# Substitutions in a minibinder against bacterial ribonuclease P protein

The target was the protein component of bacterial ribonuclease P, the enzyme that trims the 5′ leader from precursor tRNA. Its site combined an arginine-rich helix, an exposed strand with its adjoining loop, and a partly hydrophobic helix.

Target sequence: MPRRARLGRGTELTACWEEGRKLRTPSLDLAWRANQAGHPRLGIVVPRFQQTAVARNRLRRRLREVLRRGPLHTLPPVDLVVRAKRTAYAASFAVLRAELTEATARIA

Starting sequence of the 88-residue minibinder: DEDEEEEEITDLLYEIADSLPLDFQVDASAILDDENPVVNIFFFAYEGDDYDDPTVVMLEVSLEDVEENPDEVAREAVEEAIEEFEAQ

Predicted starting complex, target first:
Amino acid sequence: MPRRARLGRGTELTACWEEGRKLRTPSLDLAWRANQAGHPRLGIVVPRFQQTAVARNRLRRRLREVLRRGPLHTLPPVDLVVRAKRTAYAASFAVLRAELTEATARIA
Amino acid sequence: DEDEEEEEITDLLYEIADSLPLDFQVDASAILDDENPVVNIFFFAYEGDDYDDPTVVMLEVSLEDVEENPDEVAREAVEEAIEEFEAQ
């Protein structure tokens, strides 16, 4: 995922998480708000939920890949933080893609 | 690579927190900052099986400090997060 599409400033992460609009899916919690960067910026948060490190890191990379392939190109200029729920560990790539595609369409 | 560094820092934070005798669960996620040489850390606290509404603490640590003294800096960050969780 390109560096400019990362939501990487601590104050902006905090603001998006605490002040942003919320959207929930079966596998994910989303927080988003309009930004001044002129393009989408994405943060991905994956708690371990007592899973292995391997499982957590795999899920994080899958979420990044789903976002990179679709929503990154269709979202308006918003900051978006995606937090995995525990159920995300059992979700297939197709399920995560469907959930993120539908959720981010509602942000547009 | 940034993904690997974020994963390594996150794993260290989690393992330190898991080693402590706490009445609640502590989880973490580290994100490298785009502009400043810092690591942004989300800490989550869960009581029992209540995963839907964690208490969240966000901390910032120096990237240079983490790279030079990872175990010490991670321990201090975890301890600070725990103090904040317990102050609530």

The binder's acidic first helix initially faced target R48, R56, R60, R61 and R64, while its sheet covered target L13, W17, V45, P47 and F49. All structures and changes in binding were computed, not measured experimentally. Each trial modified the best design so far, the incumbent, and was compared with it.

1. T10N, in the binder's first helix, was predicted to impair binding and was not kept. T10 had rested against target R56, and the variant could not be placed reliably on the target. Asparagine lacks threonine's methyl group, which may have mattered in this version of the interface.

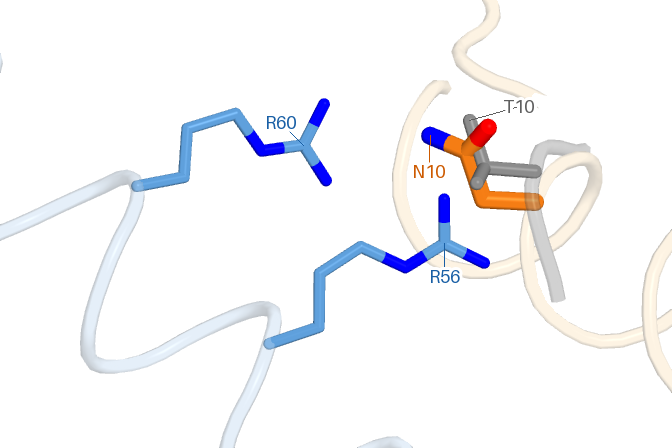
T10N near target R56 and R60, with the old side chain in gray, the new one in orange and target residues in blue. The close-ups each come from a single predicted structure, whose polar contacts are dashed; a bond that most other predictions lack is treated as absent in the text.

2. Y51F, in a binder loop, gave a better predicted binder and became the incumbent. Both rings lay against target F49 and R86, so no new contact explained the gain. Removing the hydroxyl may have made the ring easier to bury.

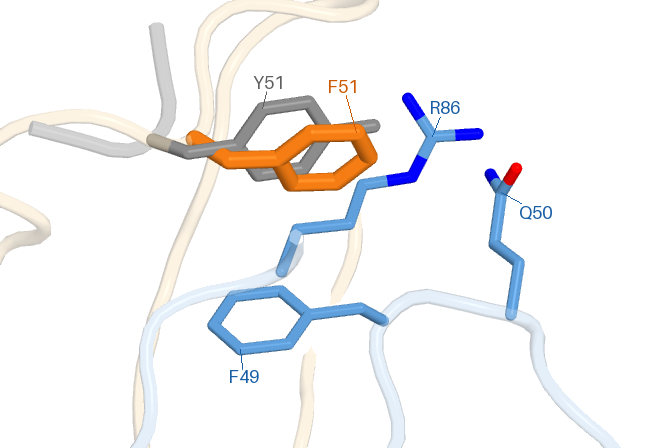
Y51F beside target F49, Q50 and R86.

3. S29W in the binder's first strand, with E35T and F51L in its loops, greatly underperformed in silico. S29 had touched target V45 and hydrogen-bonded to target R56, E35 had paired with target R9, and F51 had met target F49 and R86. No dependable complex emerged. Tryptophan may have been too bulky, but the substitutions were not separated.

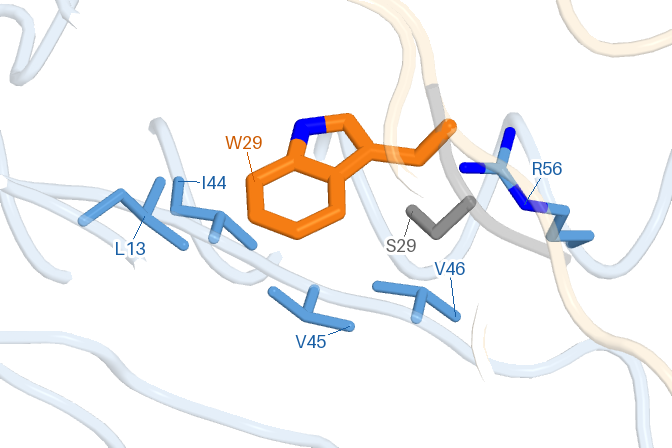
S29W among target L13, V45, V46 and R56.

4. S29I alone produced a much poorer predicted binder, with no well-defined placement. Isoleucine might have suited target V45, but it could not reproduce serine's hydrogen bond to target R56. This strand position appeared to need a small, polar side chain.

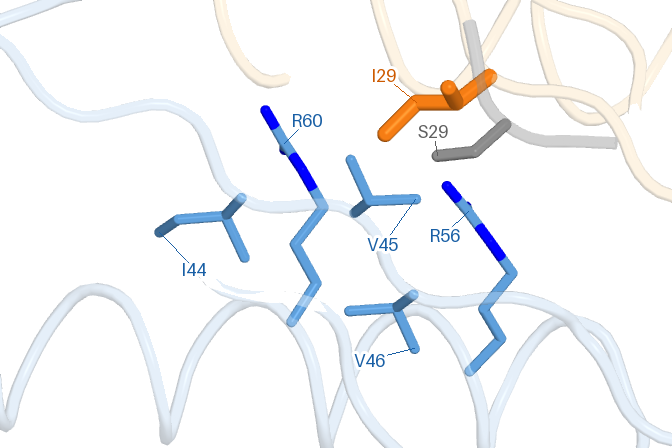
S29I near target V45, V46 and R56.

5. E4D, early in the binder's first helix, left predicted binding about the same and was not adopted. E4 had only grazed target R61, whereas D4 formed a salt bridge with it. An exposed ion pair may add little when the arginine already has a partner, here binder E7.

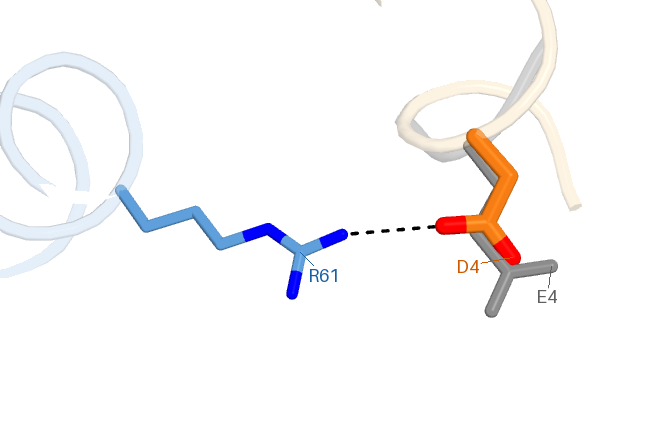
E4D beside target R61.

6. L32E, at the end of the binder's first strand, was predicted to impair binding severely. L32 had made only marginal contact with target R6 and G8, and the variant's placement was uncertain. The contacts did not explain the loss; leucine may have supported the binder's own fold.

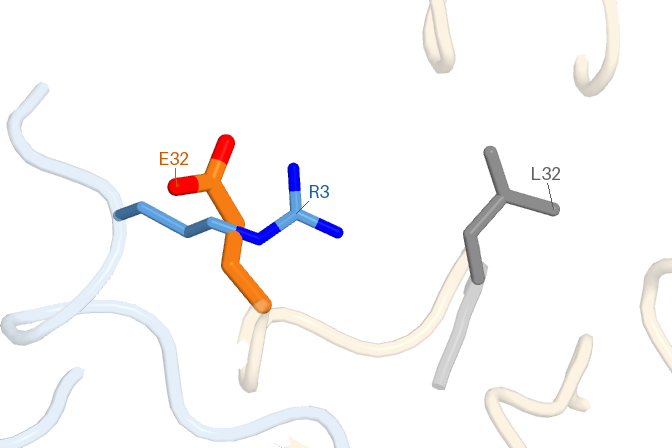
L32E overlaid on the earlier design's pose, near target R3.

7. With D27L, in the first strand, the design was a far poorer predicted binder and had no reliable binding geometry. D27 had nestled against target P47 and R48 and hydrogen-bonded to the backbone of target R48 and F49. A leucine side chain cannot accept such bonds, which probably anchored this target loop.

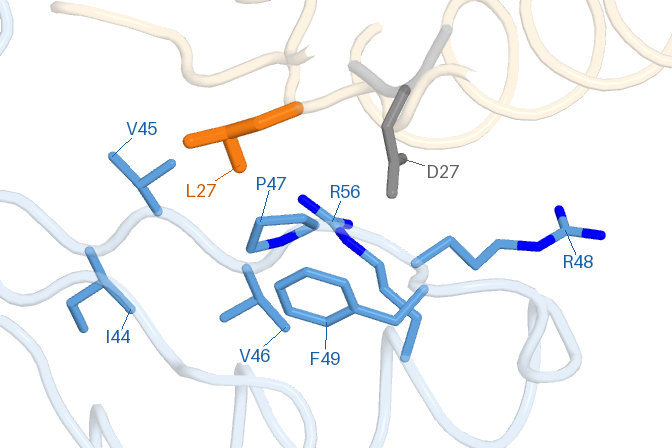
D27L overlaid on the earlier design's pose, beside target P47, R48 and F49.

8. E7Q, in the first helix, underperformed by a wide margin in silico. E7 had touched target N57 and formed salt bridges with target R60 and R61; the variant could not be positioned with confidence. Because glutamine preserves glutamate's approximate shape, the missing negative charge was the likely cause.

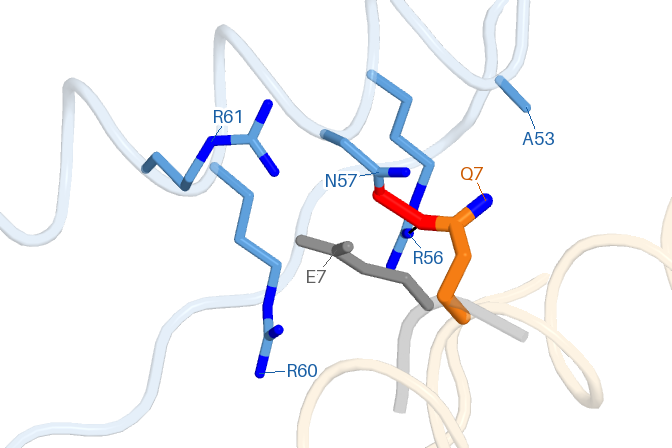
E7Q facing target N57, R60 and R61.

9. S29V, N40L and F44Q, all in the binder's sheet, were together predicted to impair binding greatly, leaving no credible complex. They removed the groups that hydrogen-bonded S29 to target R56 and N40 to the backbone of target G8, along with the ring covering target V45, P47 and R83. Any of these losses could have contributed.

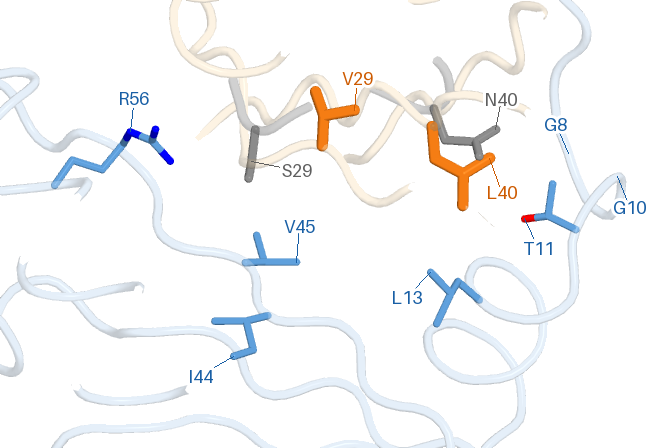
N40L and S29V with target G8, G10, L13, V45 and R56.

10. F51M made a poorer predicted binder. Methionine kept this loop's contact with target F49 but lost target R86. Elsewhere, the backbone of binder D52 gained a hydrogen bond to target R83, and binder F42 left target W17. A flat ring seemed to span target F49 and R86 better than a flexible chain.

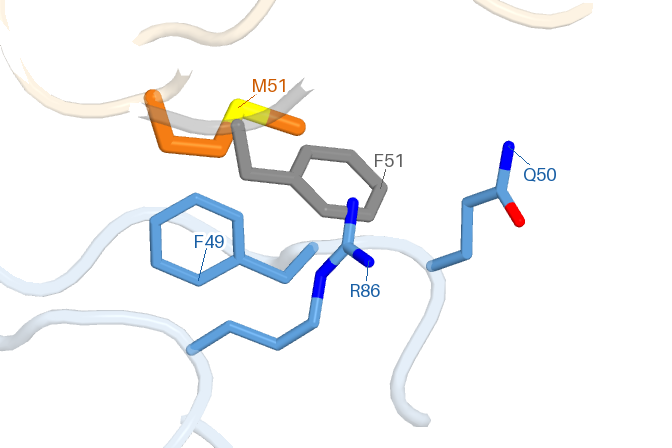
F51M beside target F49, Q50 and R86.

11. E7D and Y14D in the first helix, with V56E in the third strand, far outperformed the incumbent in silico, and all were carried forward. D7 retained the contacts with target N57, R60 and R61. Y14 had simply leaned on target R48, whereas D14 added salt bridges to target R48 and R56. V56 had scarcely reached target W17 and R83; E56 lay against the tryptophan, hydrogen-bonded to it and paired with the arginine. The binder also shifted. Its E6, D11 and D18 gained salt bridges to target R64, R56 and R48, respectively, while its D11 and E15 lost theirs to target R48 and its D3 stopped resting on target R60. Better charge complementarity plausibly drove the gain, although no single substitution could be credited.

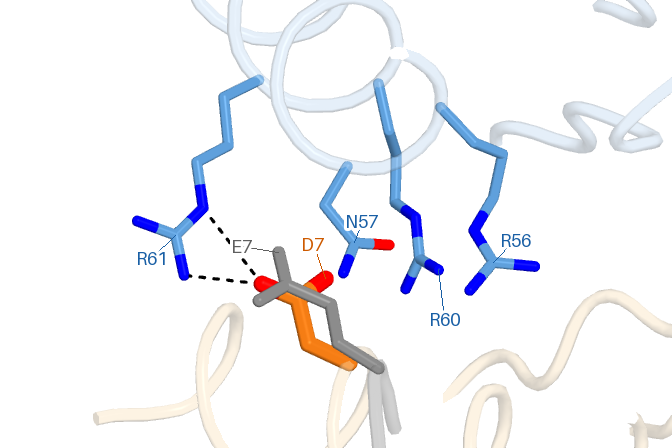
E7D facing target R56, N57, R60 and R61.

12. M58I, in the third strand, was predicted to impair binding sharply. Methionine had stretched across target T14, W17 and E18, but isoleucine reached only T14. The binder moved, losing hydrogen bonds from its V26 backbone to target R48 and from its Y46 to the backbone of target F49 and Q50. The shorter, branched side chain may have altered how the whole sheet sat.

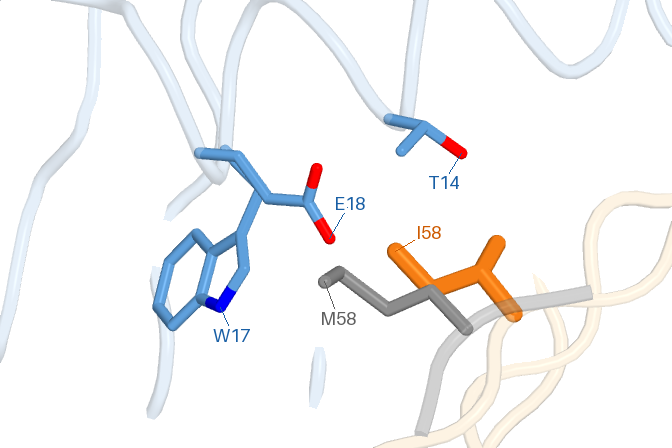
M58I against target T14, W17 and E18.

13. T10N, retried on the current incumbent, performed about equally in silico and was not retained. Like threonine, asparagine lay against target R56, and the backbone of binder A28 gained a hydrogen bond to that arginine. The contrast with trial 1 suggested that the added salt bridges nearby had made this position more tolerant.

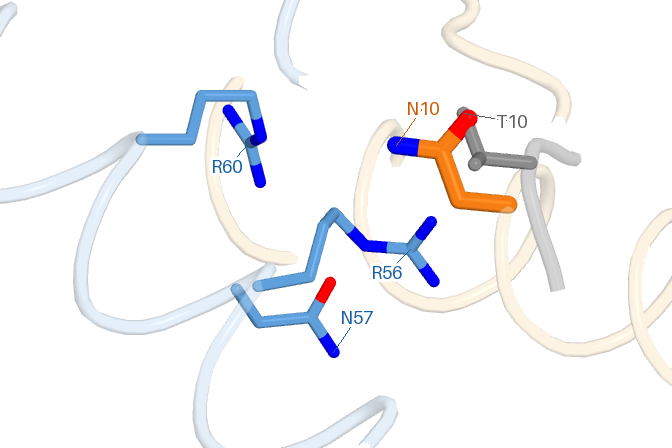
T10N near target R56, N57 and R60.

14. Combining E4D in the helix with I31V and N40V in the sheet gave a much poorer predicted binder whose placement was unresolved. I31 had fitted against target L13 and G43, while E4 and N40 had only brushed target R61 and L13, respectively. E4D had been neutral on an earlier incumbent, making the sheet substitutions the likelier causes.

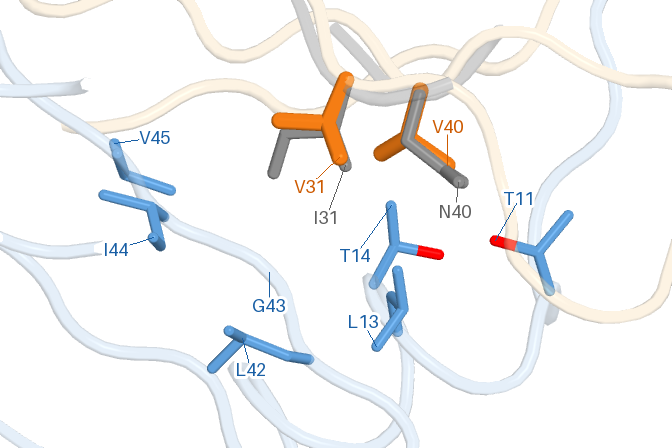
I31V and N40V overlaid on the earlier design's pose, near target T11, L13 and G43.

15. D23G, in the loop before the first strand, markedly underperformed in silico and yielded no trustworthy complex. D23 had no persistent target contact, so the interface offered no explanation. Glycine may have loosened the loop that positioned the strand.

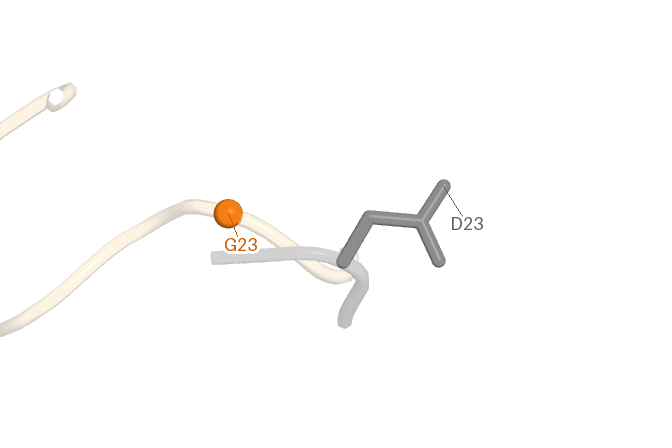
D23G, with no target residue close enough to be drawn.

16. T10N, I31V and M58I together were predicted to impair binding. N10 stayed against target R56, V31 kept target G43 but lost L13, and I58 kept target T14 and W17 but lost E18. Binder Q25 and N40 gained contacts with target Q50 and T11, respectively, but polar links from binder V26 and D27 to target R48, and from binder Y46 to target F49, disappeared. Reduced coverage of the target helix may have contributed. The loss was milder than with M58I alone, suggesting that the effects were not additive.

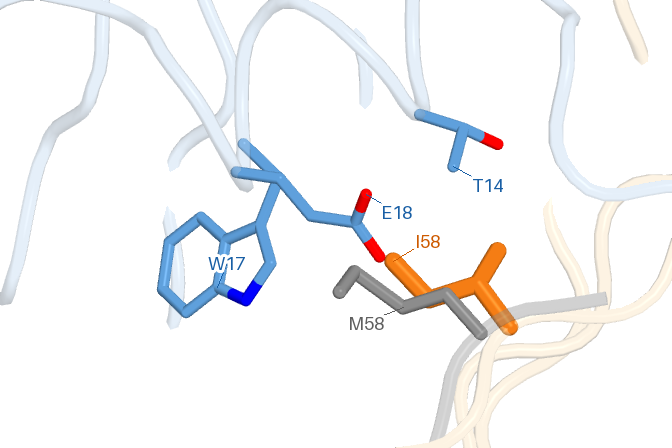
M58I beside target T14, W17 and E18.

17. N40V alone, in the second strand, was a far poorer predicted binder, with no settled position on the target. It could therefore have accounted for the result of trial 14. Asparagine's slight contact with target L13 did not explain so large an effect; its polarity or shape may have mattered locally.

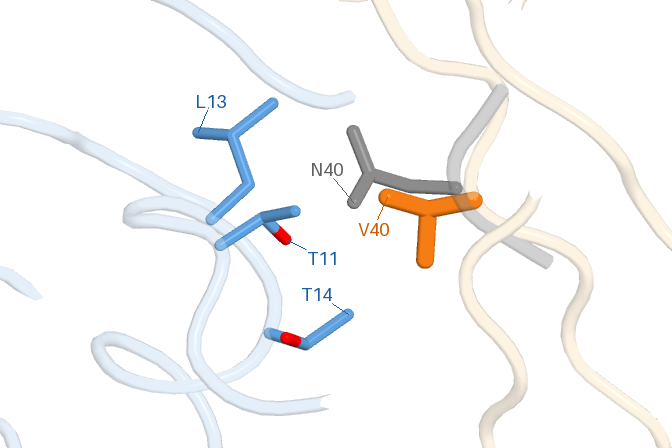
N40V overlaid on the earlier design's pose, near target T11, L13 and T14.

18. D7E in the helix, with D27E and I31H in the first strand, underperformed heavily in silico, and no reliable arrangement was found. Glutamate at binder position 7 had paired with target R60 and R61 in earlier incumbents. Lengthening D27 may have disrupted its bonds to target R48 and F49, and histidine may have fitted poorly against target L13 and G43, but neither was tested alone.

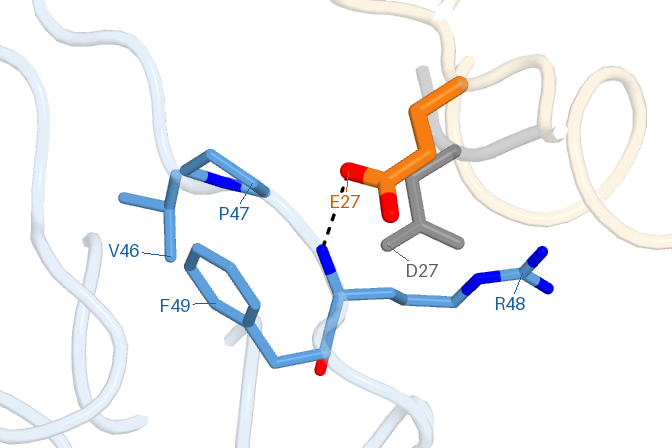
D27E beside target V46, P47, R48 and F49.

19. E4D and D11L in the helix, with E35W in a loop, were predicted to impair binding substantially. E4 had lain at the fringe of target R61, D11 had formed a salt bridge with target R56, and E35 had hydrogen-bonded to target H39. The variant's own contacts could not be assigned. Exchanging acids for hydrophobic groups probably suited this basic surface poorly, though individual effects remained unknown.

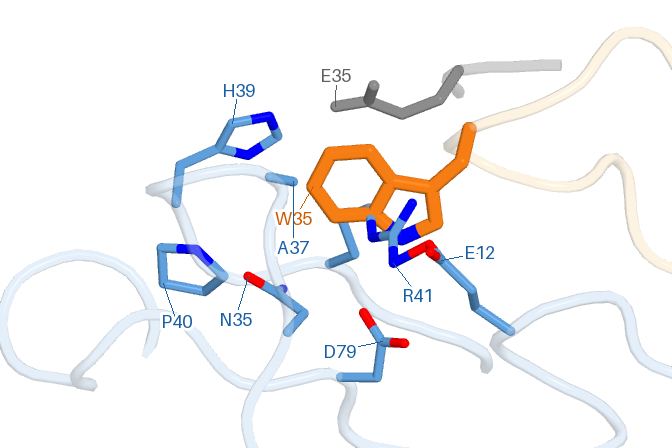
E35W overlaid on the earlier design's pose, near target A37, H39 and R41.

The best design overall came from trial 11. It carried E7D, Y14D, Y51F and V56E and was a far better predicted binder than the starting design, with a confidently modelled interface.

Final sequence: DEDEEEDEITDLLDEIADSLPLDFQVDASAILDDENPVVNIFFFAYEGDDFDDPTEVMLEVSLEDVEENPDEVAREAVEEAIEEFEAQ

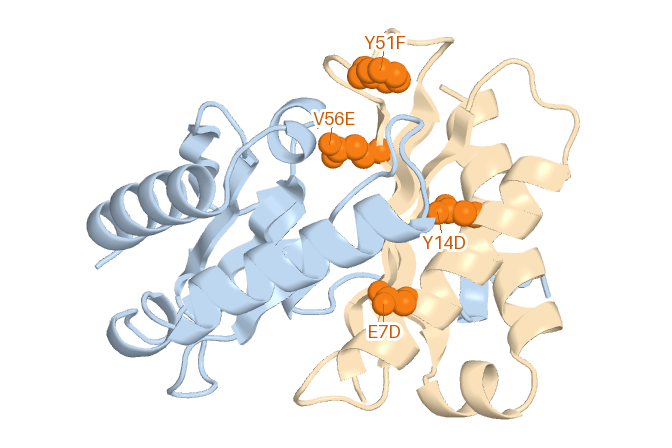
The final complex, with the target in pale blue, the binder in pale orange and side chains that differ from the start as orange spheres.

The predictions favored an acidic helix facing the target's arginines. Binder D3, E6 and D7 engaged the cluster of target R60, R61 and R64, while binder D11, D14 and D18 engaged target R48 and R56. On the sheet, they favored aspartate at binder position 27 to accept hydrogen bonds from the backbone of target R48 and F49, and a small hydroxyl side chain at 29, which finally bonded to the backbone of target V46. Glutamate at binder position 56, adopted only in combination, joined target W17 and R83.

Around these polar anchors, the favored design placed binder I31, F42 and F44 over the patch formed by target L13, W17, V45 and P47. It also had a long, unbranched methionine at position 58 along the target helix and a phenyl ring at 51 against target F49 and R86. The predictions argued against neutralizing binder position 7, putting branched hydrophobic residues at 27, 29 or 40, shortening 58, or removing the ring at 51. They also favored keeping binder D23 and L32, which made little or no contact with the target yet were costly to replace.